# Substitutions in a minibinder against a PIN domain-containing protein

The site on this PIN domain-containing protein from Actinomycetota posed a problem of mixed chemistry. Aromatic and aliphatic side chains lay among charged ones, and loops left backbone groups exposed. A binder had to cover the nonpolar surface without stranding polar groups that would otherwise pair with water.

Target sequence: MSLLLDTHVILWWLTDDPALGADLRDRLDHDPDVYVSSASIWEIAMKQASGKLAGPADLPERVVGSGFLPLPIDARHTIEAARLPSIHRDPFDRILVAQARCEELTLVTRDPYCLRYDVAVLEL

Starting minibinder, 90 residues: NGLSFDENIQLISDIIVDGGLVKASEVDPKNATVESYEKRYDKIASKVKEYIEKLGIKFDSKEERKKFERIAVRKTMARLDQISMKEQNQ

Folding the sequences together gives this model.
């Protein structure tokens, strides 16, 4: 199955954060079919600009160059995201759920609200 | 060459990183762009392919080779990023 990482998982992997857990870290290090969305890159860049995320200034650029497969946002993703039930209100997470549904990817997340959508989830 | 899939990934990554074939300092975080990291990715990918041949690593299929290459590049990229982050904290 092909994976789509939520933004926190990307950051945990990049910084070697123990929150990721050894089994998932091993999976992400050895699974060739792992996607990173442009939505997550946008969220990281916005959080840095607002002072809500510490780290090197080029963190968004490092995520782009991480070796995970890029997943751009297209019109289907944005329309789907707008029409999701109002369970989760964060627009970044709504786009990730929509992309996972549209592209038949498994969303990797710790967020229990994502389980309430009709989307495949690998919960931490 | 008698090593497992994962052992060969580690070996190639060690050659590239510990051998200094691609250095974390080649990208300056203060001046980095997406293109800087894309160029680094391409350079690492080229070295992975080179060392697959030099080390005589064999694959059961083209798909297995592509999987190997992708994983080896990603591991190497992650190692360089970790080195770069430690150097910035000094």
């Amino acid at each position: 199955m092909s994976l789509l990482l939520d933004t926190h998982v990307i950051l945990w992997w990049l910084t070697d954060d123990p929150a990721l857990g050894a089994d998932l870290r091993d999976r992400l290090d050895h699974d060739p079919d792992v996607y990173v969305s442009s939505a997550s890159i946008w969220e990281i860049a916005m959080k840095q600009a607002s002072g809500k995320l510490a780290g090197p200034a080029d963190l968004p650029e490092r995520v782009v160059g991480s070796g995970f497969l890029p997943l751009p946002i297209d019109a289907r993703h944005t329309i789907e995201a707008a029409r999701l039930p109002s369970i989760h209100r964060d627009p970044f997470d709504r786009i990730l759920v929509a992309q996972a549904r549209c592209e038949e990817l498994t969303l990797v997340t710790r967020d229990p609200y994502c389980l309430r959508y009709d989307v495949a989830v690998l919960e931490l | 060459n008698g090593l497992s899939f994962d052992e060969n990934i580690q070996l190639i990554s060690d050659i590239i990183v510990d051998g200094g074939l691609v250095k974390a300092s080649e990208v300056d975080p203060k001046n980095a762009t997406v293109e800087s990291y894309e160029k680094r990715y391409d350079k690492i990918a080229s070295k992975v392919k080179e060392y697959i041949e030099k080390l005589g690593i064999k694959f059961d299929s083209k798909e297995e080779r592509k999987k190997f290459e992708r994983i080896a590049v990603r591991k190497t990229m992650a190692r360089l990023d970790q080195i770069s982050m430690k150097e910035q904290n000094q």

All structures and binding effects described here were predicted by computation, and none was measured. Each step was compared with the parent sequence, meaning the best design up to that point. Target residues are always labelled as such, and all other residues belong to the binder.

## Step 1: A32L

Here A32L lowered predicted binding. In the parent sequence, this loop alanine rested against target D58, whereas the leucine variant could not be placed reliably on the target. A larger nonpolar group may have fitted poorly beside the carboxylate. Alanine was kept.

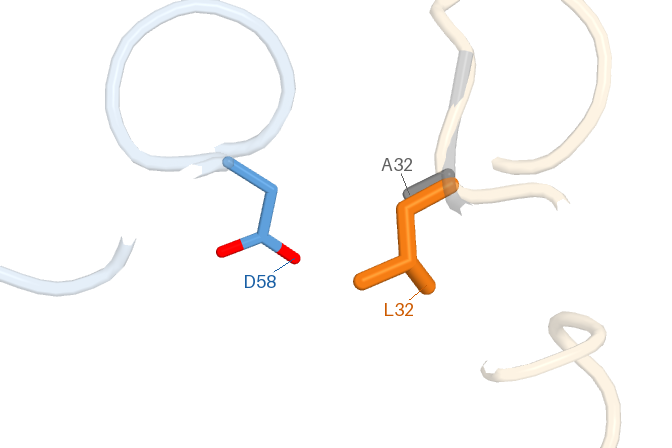
A32L beside target D58, with the old side chain in gray, the new one in orange and the target in blue. Each close-up shows one of several predicted models, with close polar atoms joined by dashes; a bond that most other predictions lack is treated as absent in the text.

## Step 2: P29Q and R74S

The variant modeled in this case combined P29Q with R74S, and it appeared to impair binding. Loop residue P29 had only grazed target D58 and R62. R74, on helix 3, had lain against target W13, G67 and F68 while hydrogen bonding to the backbone of target L28 and D31.

No dependable complex emerged, and both substitutions were dropped. Serine is too short to span the arginine's contacts, which made it the likelier cause, although the two changes were not separated.

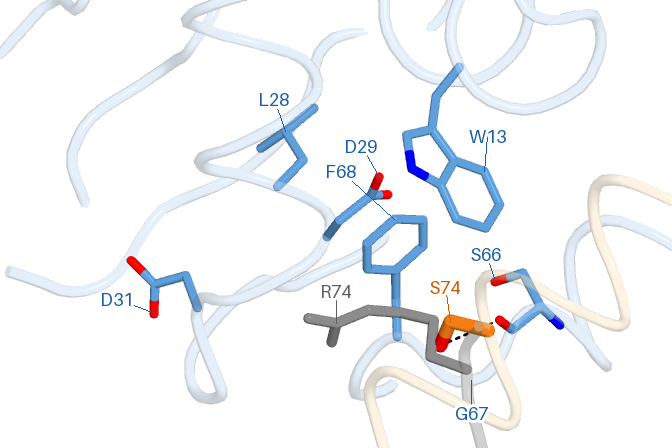
R74S, shown with target W13, L28, D31, G67 and F68.

## Step 3: R74K

Entry note: the R74K variant was predicted to bind less tightly than the parent sequence. Its position on the target was uncertain, even though the positive charge was preserved. Lysine lacks arginine's flat guanidinium group, which can lie against aromatic rings and donate hydrogen bonds in several directions. Charge alone seemed insufficient, and R74 stayed.

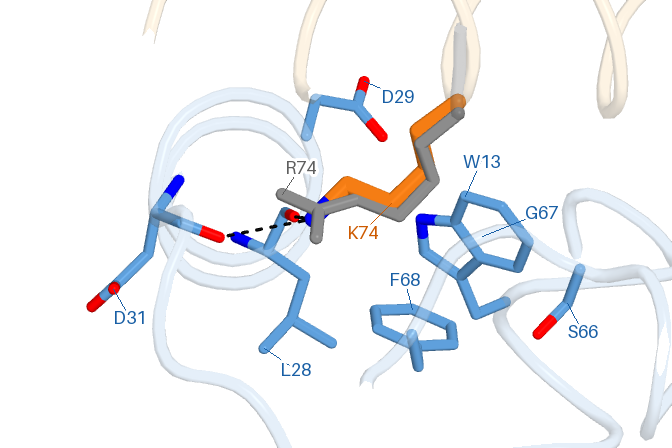
R74K among target residues including W13, L28, D31 and F68.

## Step 4: K23S

The K23S substitution was neutral with respect to predicted affinity. Neither side chain at this loop position made a lasting contact with the target, consistent with the lack of effect. Elsewhere, M77 picked up target S66 and V34 lost target V64. The parent sequence was retained.

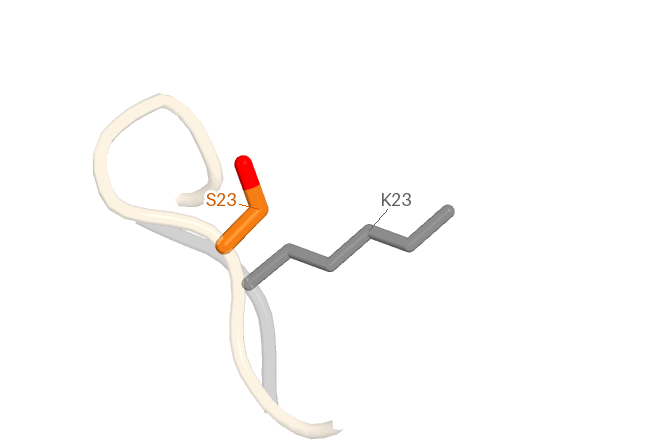
K23S, with no target residue near enough to be drawn.

## Step 5: P29N

Our model suggested that P29N did not appreciably affect recognition of the target. Proline had skimmed target D58 and R62, while asparagine settled against target D58. The closer contact brought no evident advantage, so P29 remained.

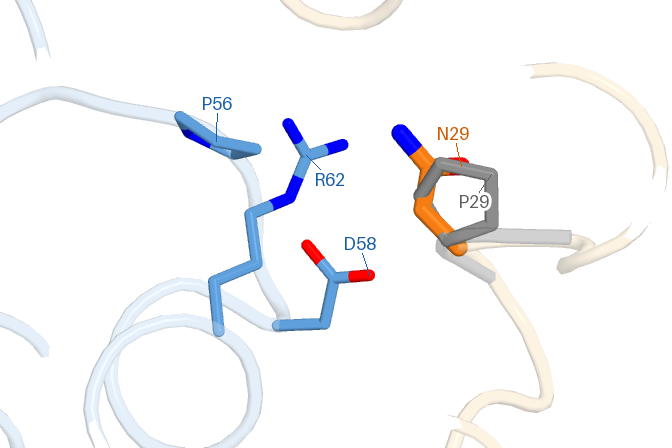
P29N near target P56, D58 and R62.

## Step 6: A78F

With A78F included, the binder was expected to outbind the parent sequence. The alanine on helix 3 had touched only target W13, and phenylalanine extended that contact to target L14 and D16. The ring probably covered surface that a methyl group could not reach, with the tryptophan offering a suitable aromatic partner. D6 also gained a hydrogen bond to target H30, while M85 lost contact with target R62. A78F was carried forward.

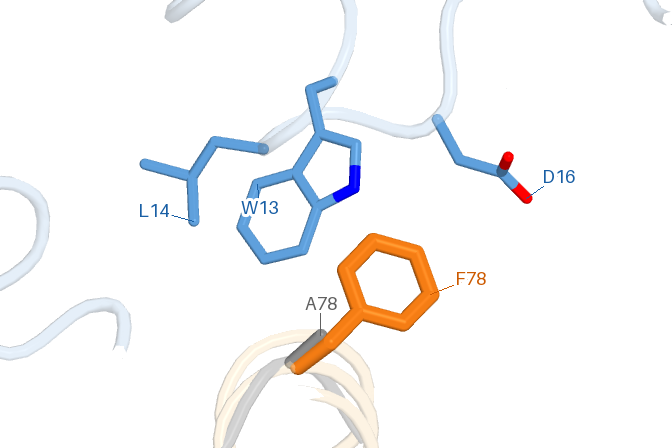
A78F with target W13, L14 and D16.

## Step 7: I71W

Here I71W lowered computed binding. Isoleucine on helix 3 had contacted target H30 and P32, but tryptophan kept only the histidine. Neighboring R70 lost its hydrogen bond to the backbone of target P32, its salt bridge with target D33 and its contact with target L69.

The bulky indole may have shifted the helix against this target loop. A new hydrogen bond from R74 to the backbone of target G67 and renewed contact between M85 and target R62 did not compensate, and I71 was kept.

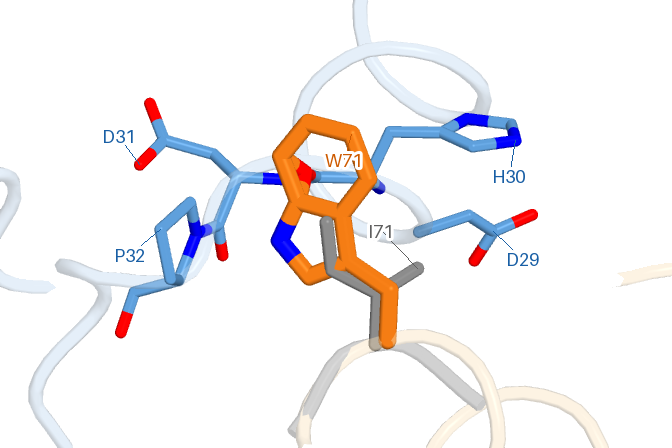
I71W alongside target D29, H30, D31 and P32.

## Step 8: I71M and R74A

What was modeled in this case was I71M with R74A, and the pair appeared to impair binding severely. No trustworthy arrangement of the complex was found. Alanine could supply neither the reach nor the side-chain hydrogen bonds of R74, and methionine may also have disturbed the fit at target H30 and P32. Their shares of the loss were unknown, and neither was retained.

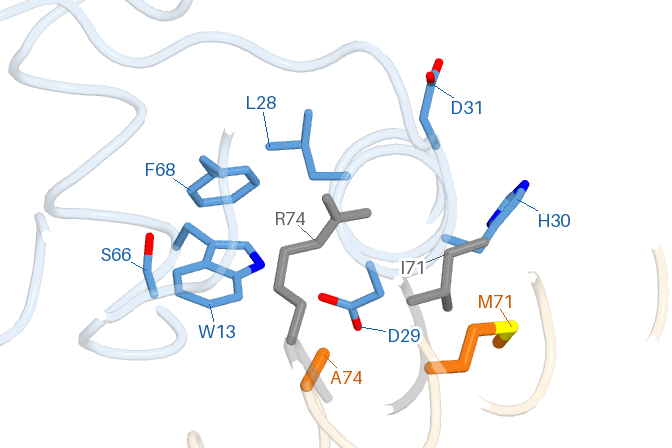
R74A and I71M with target residues including W13, L28, H30, D31 and F68.

## Step 9: Y37N

Entry note: the Y37N variant was predicted to bind less tightly than the parent sequence. Tyrosine on helix 2 had lain across target D58, E61 and R62, hydrogen bonding to the aspartate and the arginine. Asparagine reached only target E61, suggesting that a polar group needed the ring's length and surface to be useful here. P29 gained contact with target D58, and V34 lost target V64. Y37 stayed.

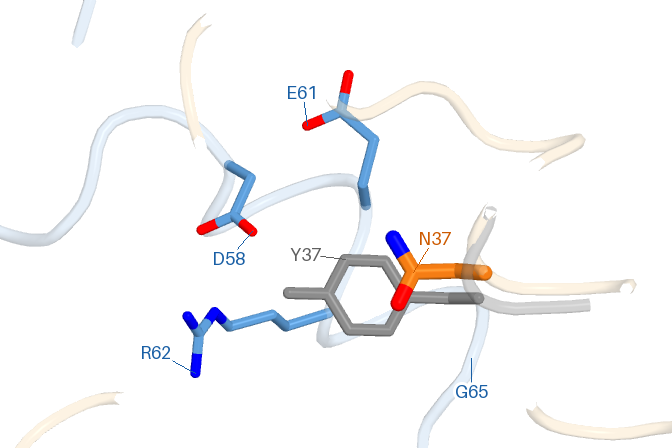
Y37N with target D58, E61, R62 and G65.

## Step 10: Y41L and R70I

Together, the Y41L and R70I substitutions greatly enhanced predicted affinity. On helix 2, Y41 had touched target G67, and leucine met target G65 instead. On helix 3, isoleucine kept the contact of R70 with target P32 but gave up the backbone hydrogen bond there, the salt bridge with target D33 and the contact with target L69.

Elsewhere, F5 reached target H30, and I71 exchanged target P32 for target D29. D81 lost its contact with target L14 and a salt bridge with target R62.

The contacts alone did not explain so large a gain. Compact aliphatic side chains may have suited the glycine and proline surfaces, and exposed salt bridges often contribute little because water competes for them. Both substitutions entered the parent sequence, with neither credited individually.

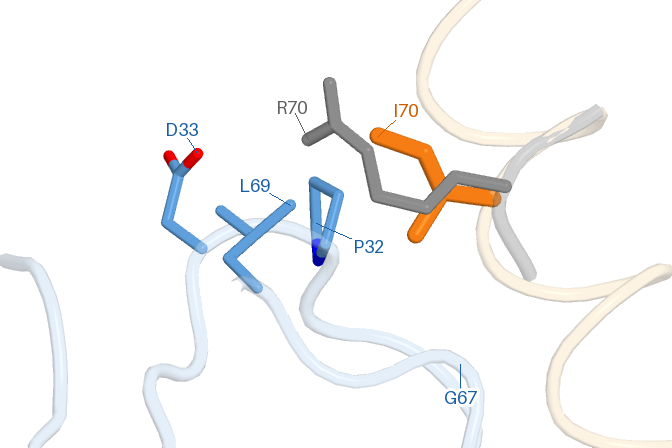
R70I with target P32, D33, G67 and L69.

## Step 11: I71R and R74W

Our model suggested that I71R with R74W strongly hindered recognition of the target. I71 had rested along target D29, H30 and D31, but the variant had no credible docked position. Tryptophan probably could not reproduce the hydrogen bonds from R74 to the target backbone, and an arginine one helical turn away provided no rescue. Both substitutions were discarded.

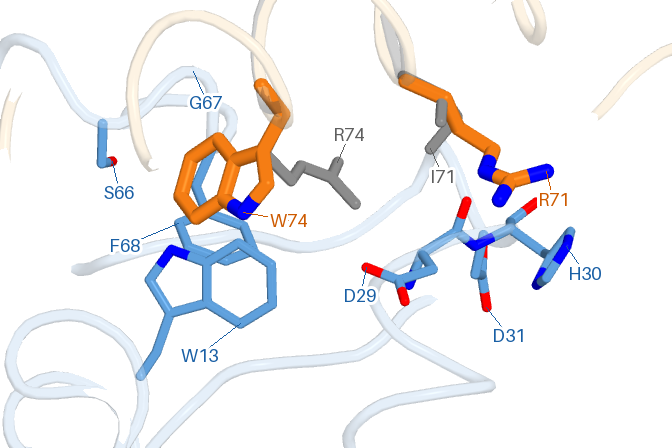
R74W and I71R laid onto the earlier design's pose, near target W13, D29, H30, D31 and F68.

## Step 12: M77S

With M77S in place, the binder was expected to outbind the parent sequence. Methionine on helix 3 had leaned on target G65 and S66. Serine kept the contact with target S66 and formed a hydrogen bond to the backbone of target G65. Glycine leaves its backbone accessible, so a small hydroxyl group plausibly suited this spot better than a long nonpolar chain. M77S was carried forward.

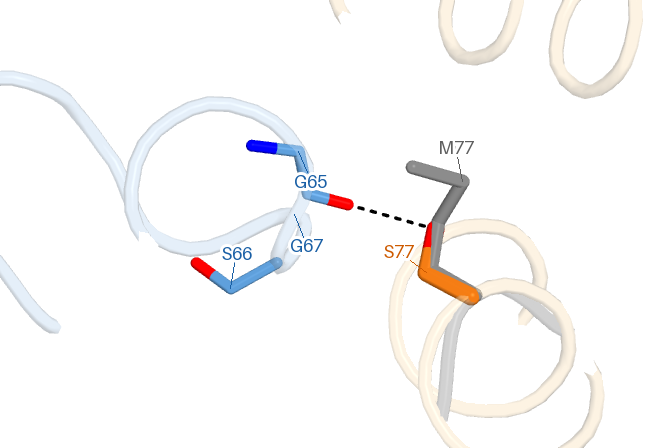
M77S beside target G65, S66 and G67.

## Step 13: T33S

Here T33S kept predicted binding steady. Both threonine and serine merely brushed target E61 from the binder's loop, so the extra methyl group seemed to matter little. The parent sequence kept T33.

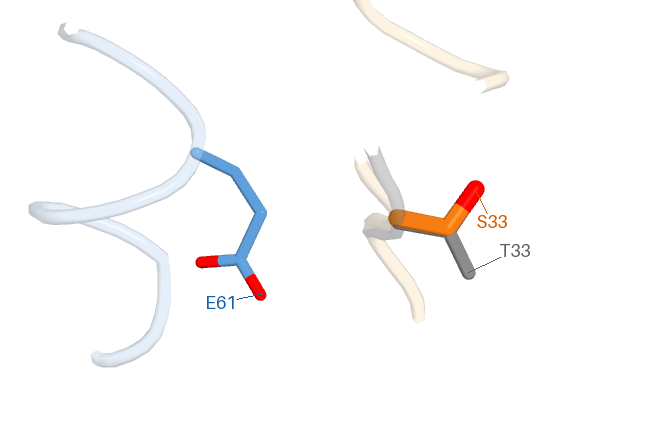
T33S near target E61.

## Step 14: Y37K

The change modeled in this case was Y37K, and it appeared to impair binding sharply. Tyrosine had hydrogen bonded to target D58 and covered target D58, E61, R62 and G65. Lysine formed a salt bridge with target D58 and still touched target E61 and R62, but brought its positive charge close to that arginine. Repulsion may have added to the cost of losing the ring, which asparagine had also lacked.

A32, E38 and K67 gained contacts with target E61, V64 and H30, respectively. Meanwhile, R74 and Q82 lost their respective hydrogen bonds to the backbone of target P32 and L14, and S77 lost target S66. Tyrosine was retained.

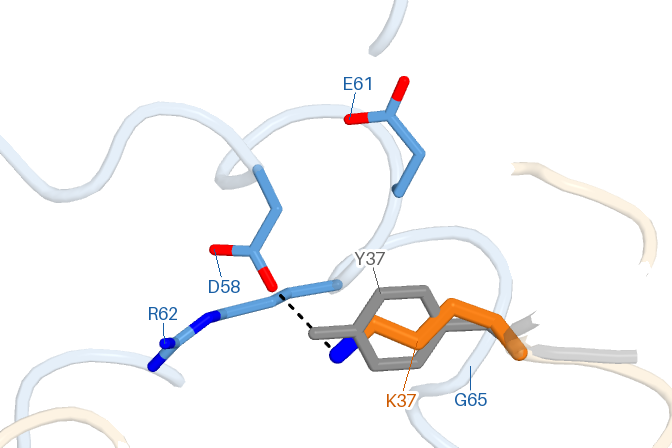
Y37K among target D58, E61, R62 and G65.

## Step 15: E38L and R74W

Entry note: the variant with E38L and R74W was predicted to bind far less tightly than the parent sequence. E38 on helix 2 had scarcely reached target V64, whereas R74 had hydrogen bonded to the backbone of target L28, D31 and P32. The variant could not be positioned with confidence. Loss of arginine was the likelier cause, though E38L was not tested alone. Neither was kept.

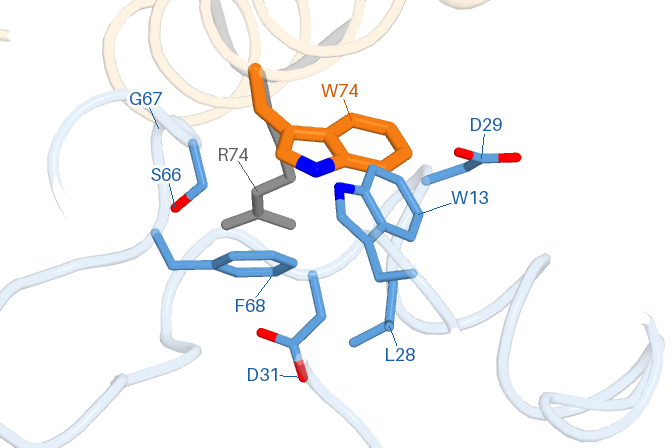
R74W laid onto the earlier design's pose, with target W13, L28, D31, G67 and F68.

## Step 16: R74M

The R74M substitution greatly reduced predicted affinity, and no reliable bound structure was obtained. Methionine can mimic the nonpolar stem of arginine but has no side-chain hydrogen bond donor. Nonpolar contact near target W13 and F68 therefore seemed inadequate by itself, and R74 remained.

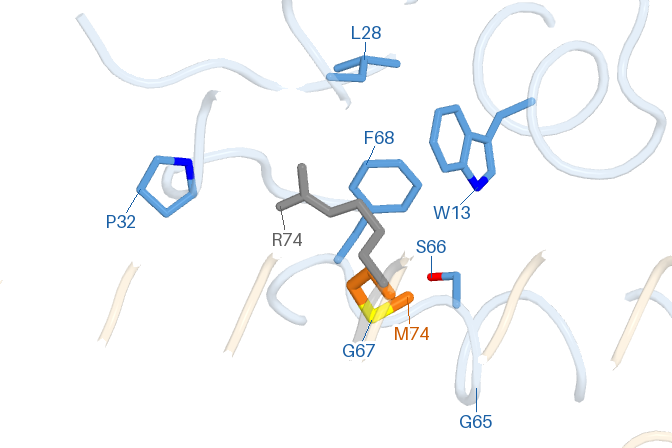
R74M laid onto the earlier design's pose, with target W13, L28, P32, G67 and F68.

## The resulting design

The best design overall came from step 12 and carried Y41L, R70I, M77S and A78F. Its predicted binding was far better than that of the start, and its interface was modeled with confidence.

Final sequence: NGLSFDENIQLISDIIVDGGLVKASEVDPKNATVESYEKRLDKIASKVKEYIEKLGIKFDSKEERKKFEIIAVRKTSFRLDQISMKEQNQ

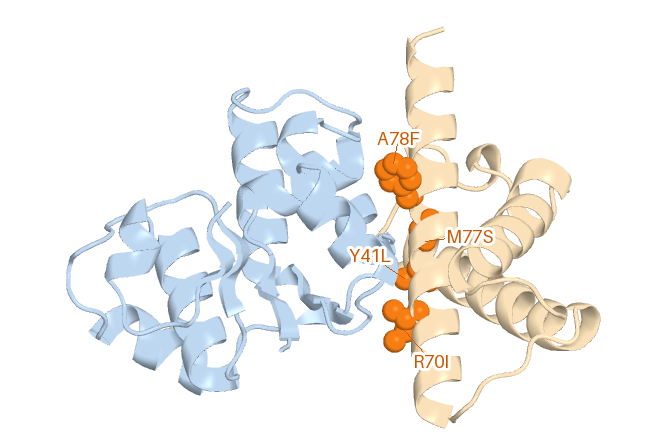
The whole final complex, with the target in pale blue, the binder in pale orange and side chains that differ from the start as orange spheres.

## What this target wants from a binder

The predictions favored two anchors. Arginine at position 74 lay against target W13, G67 and F68 while hydrogen bonding to the target backbone, and every variant lacking it fared worse. Tyrosine at position 37 offered a broad, uncharged ring and a hydroxyl group to the mixed charges of target D58, E61 and R62.

Around these anchors, the predictions favored phenylalanine at 78 against target W13, serine at 77 for the backbone of target G65, and isoleucine at 71 beside target H30. Aliphatic side chains at 41 and 70 were favored as a pair. The substitutions tried singly at 23, 29 and 33 made little difference.

The predictions argued against leucine in place of the small residue at 32, tryptophan at 71, a short amide or positive charge at 37, and every tested replacement of R74, even lysine.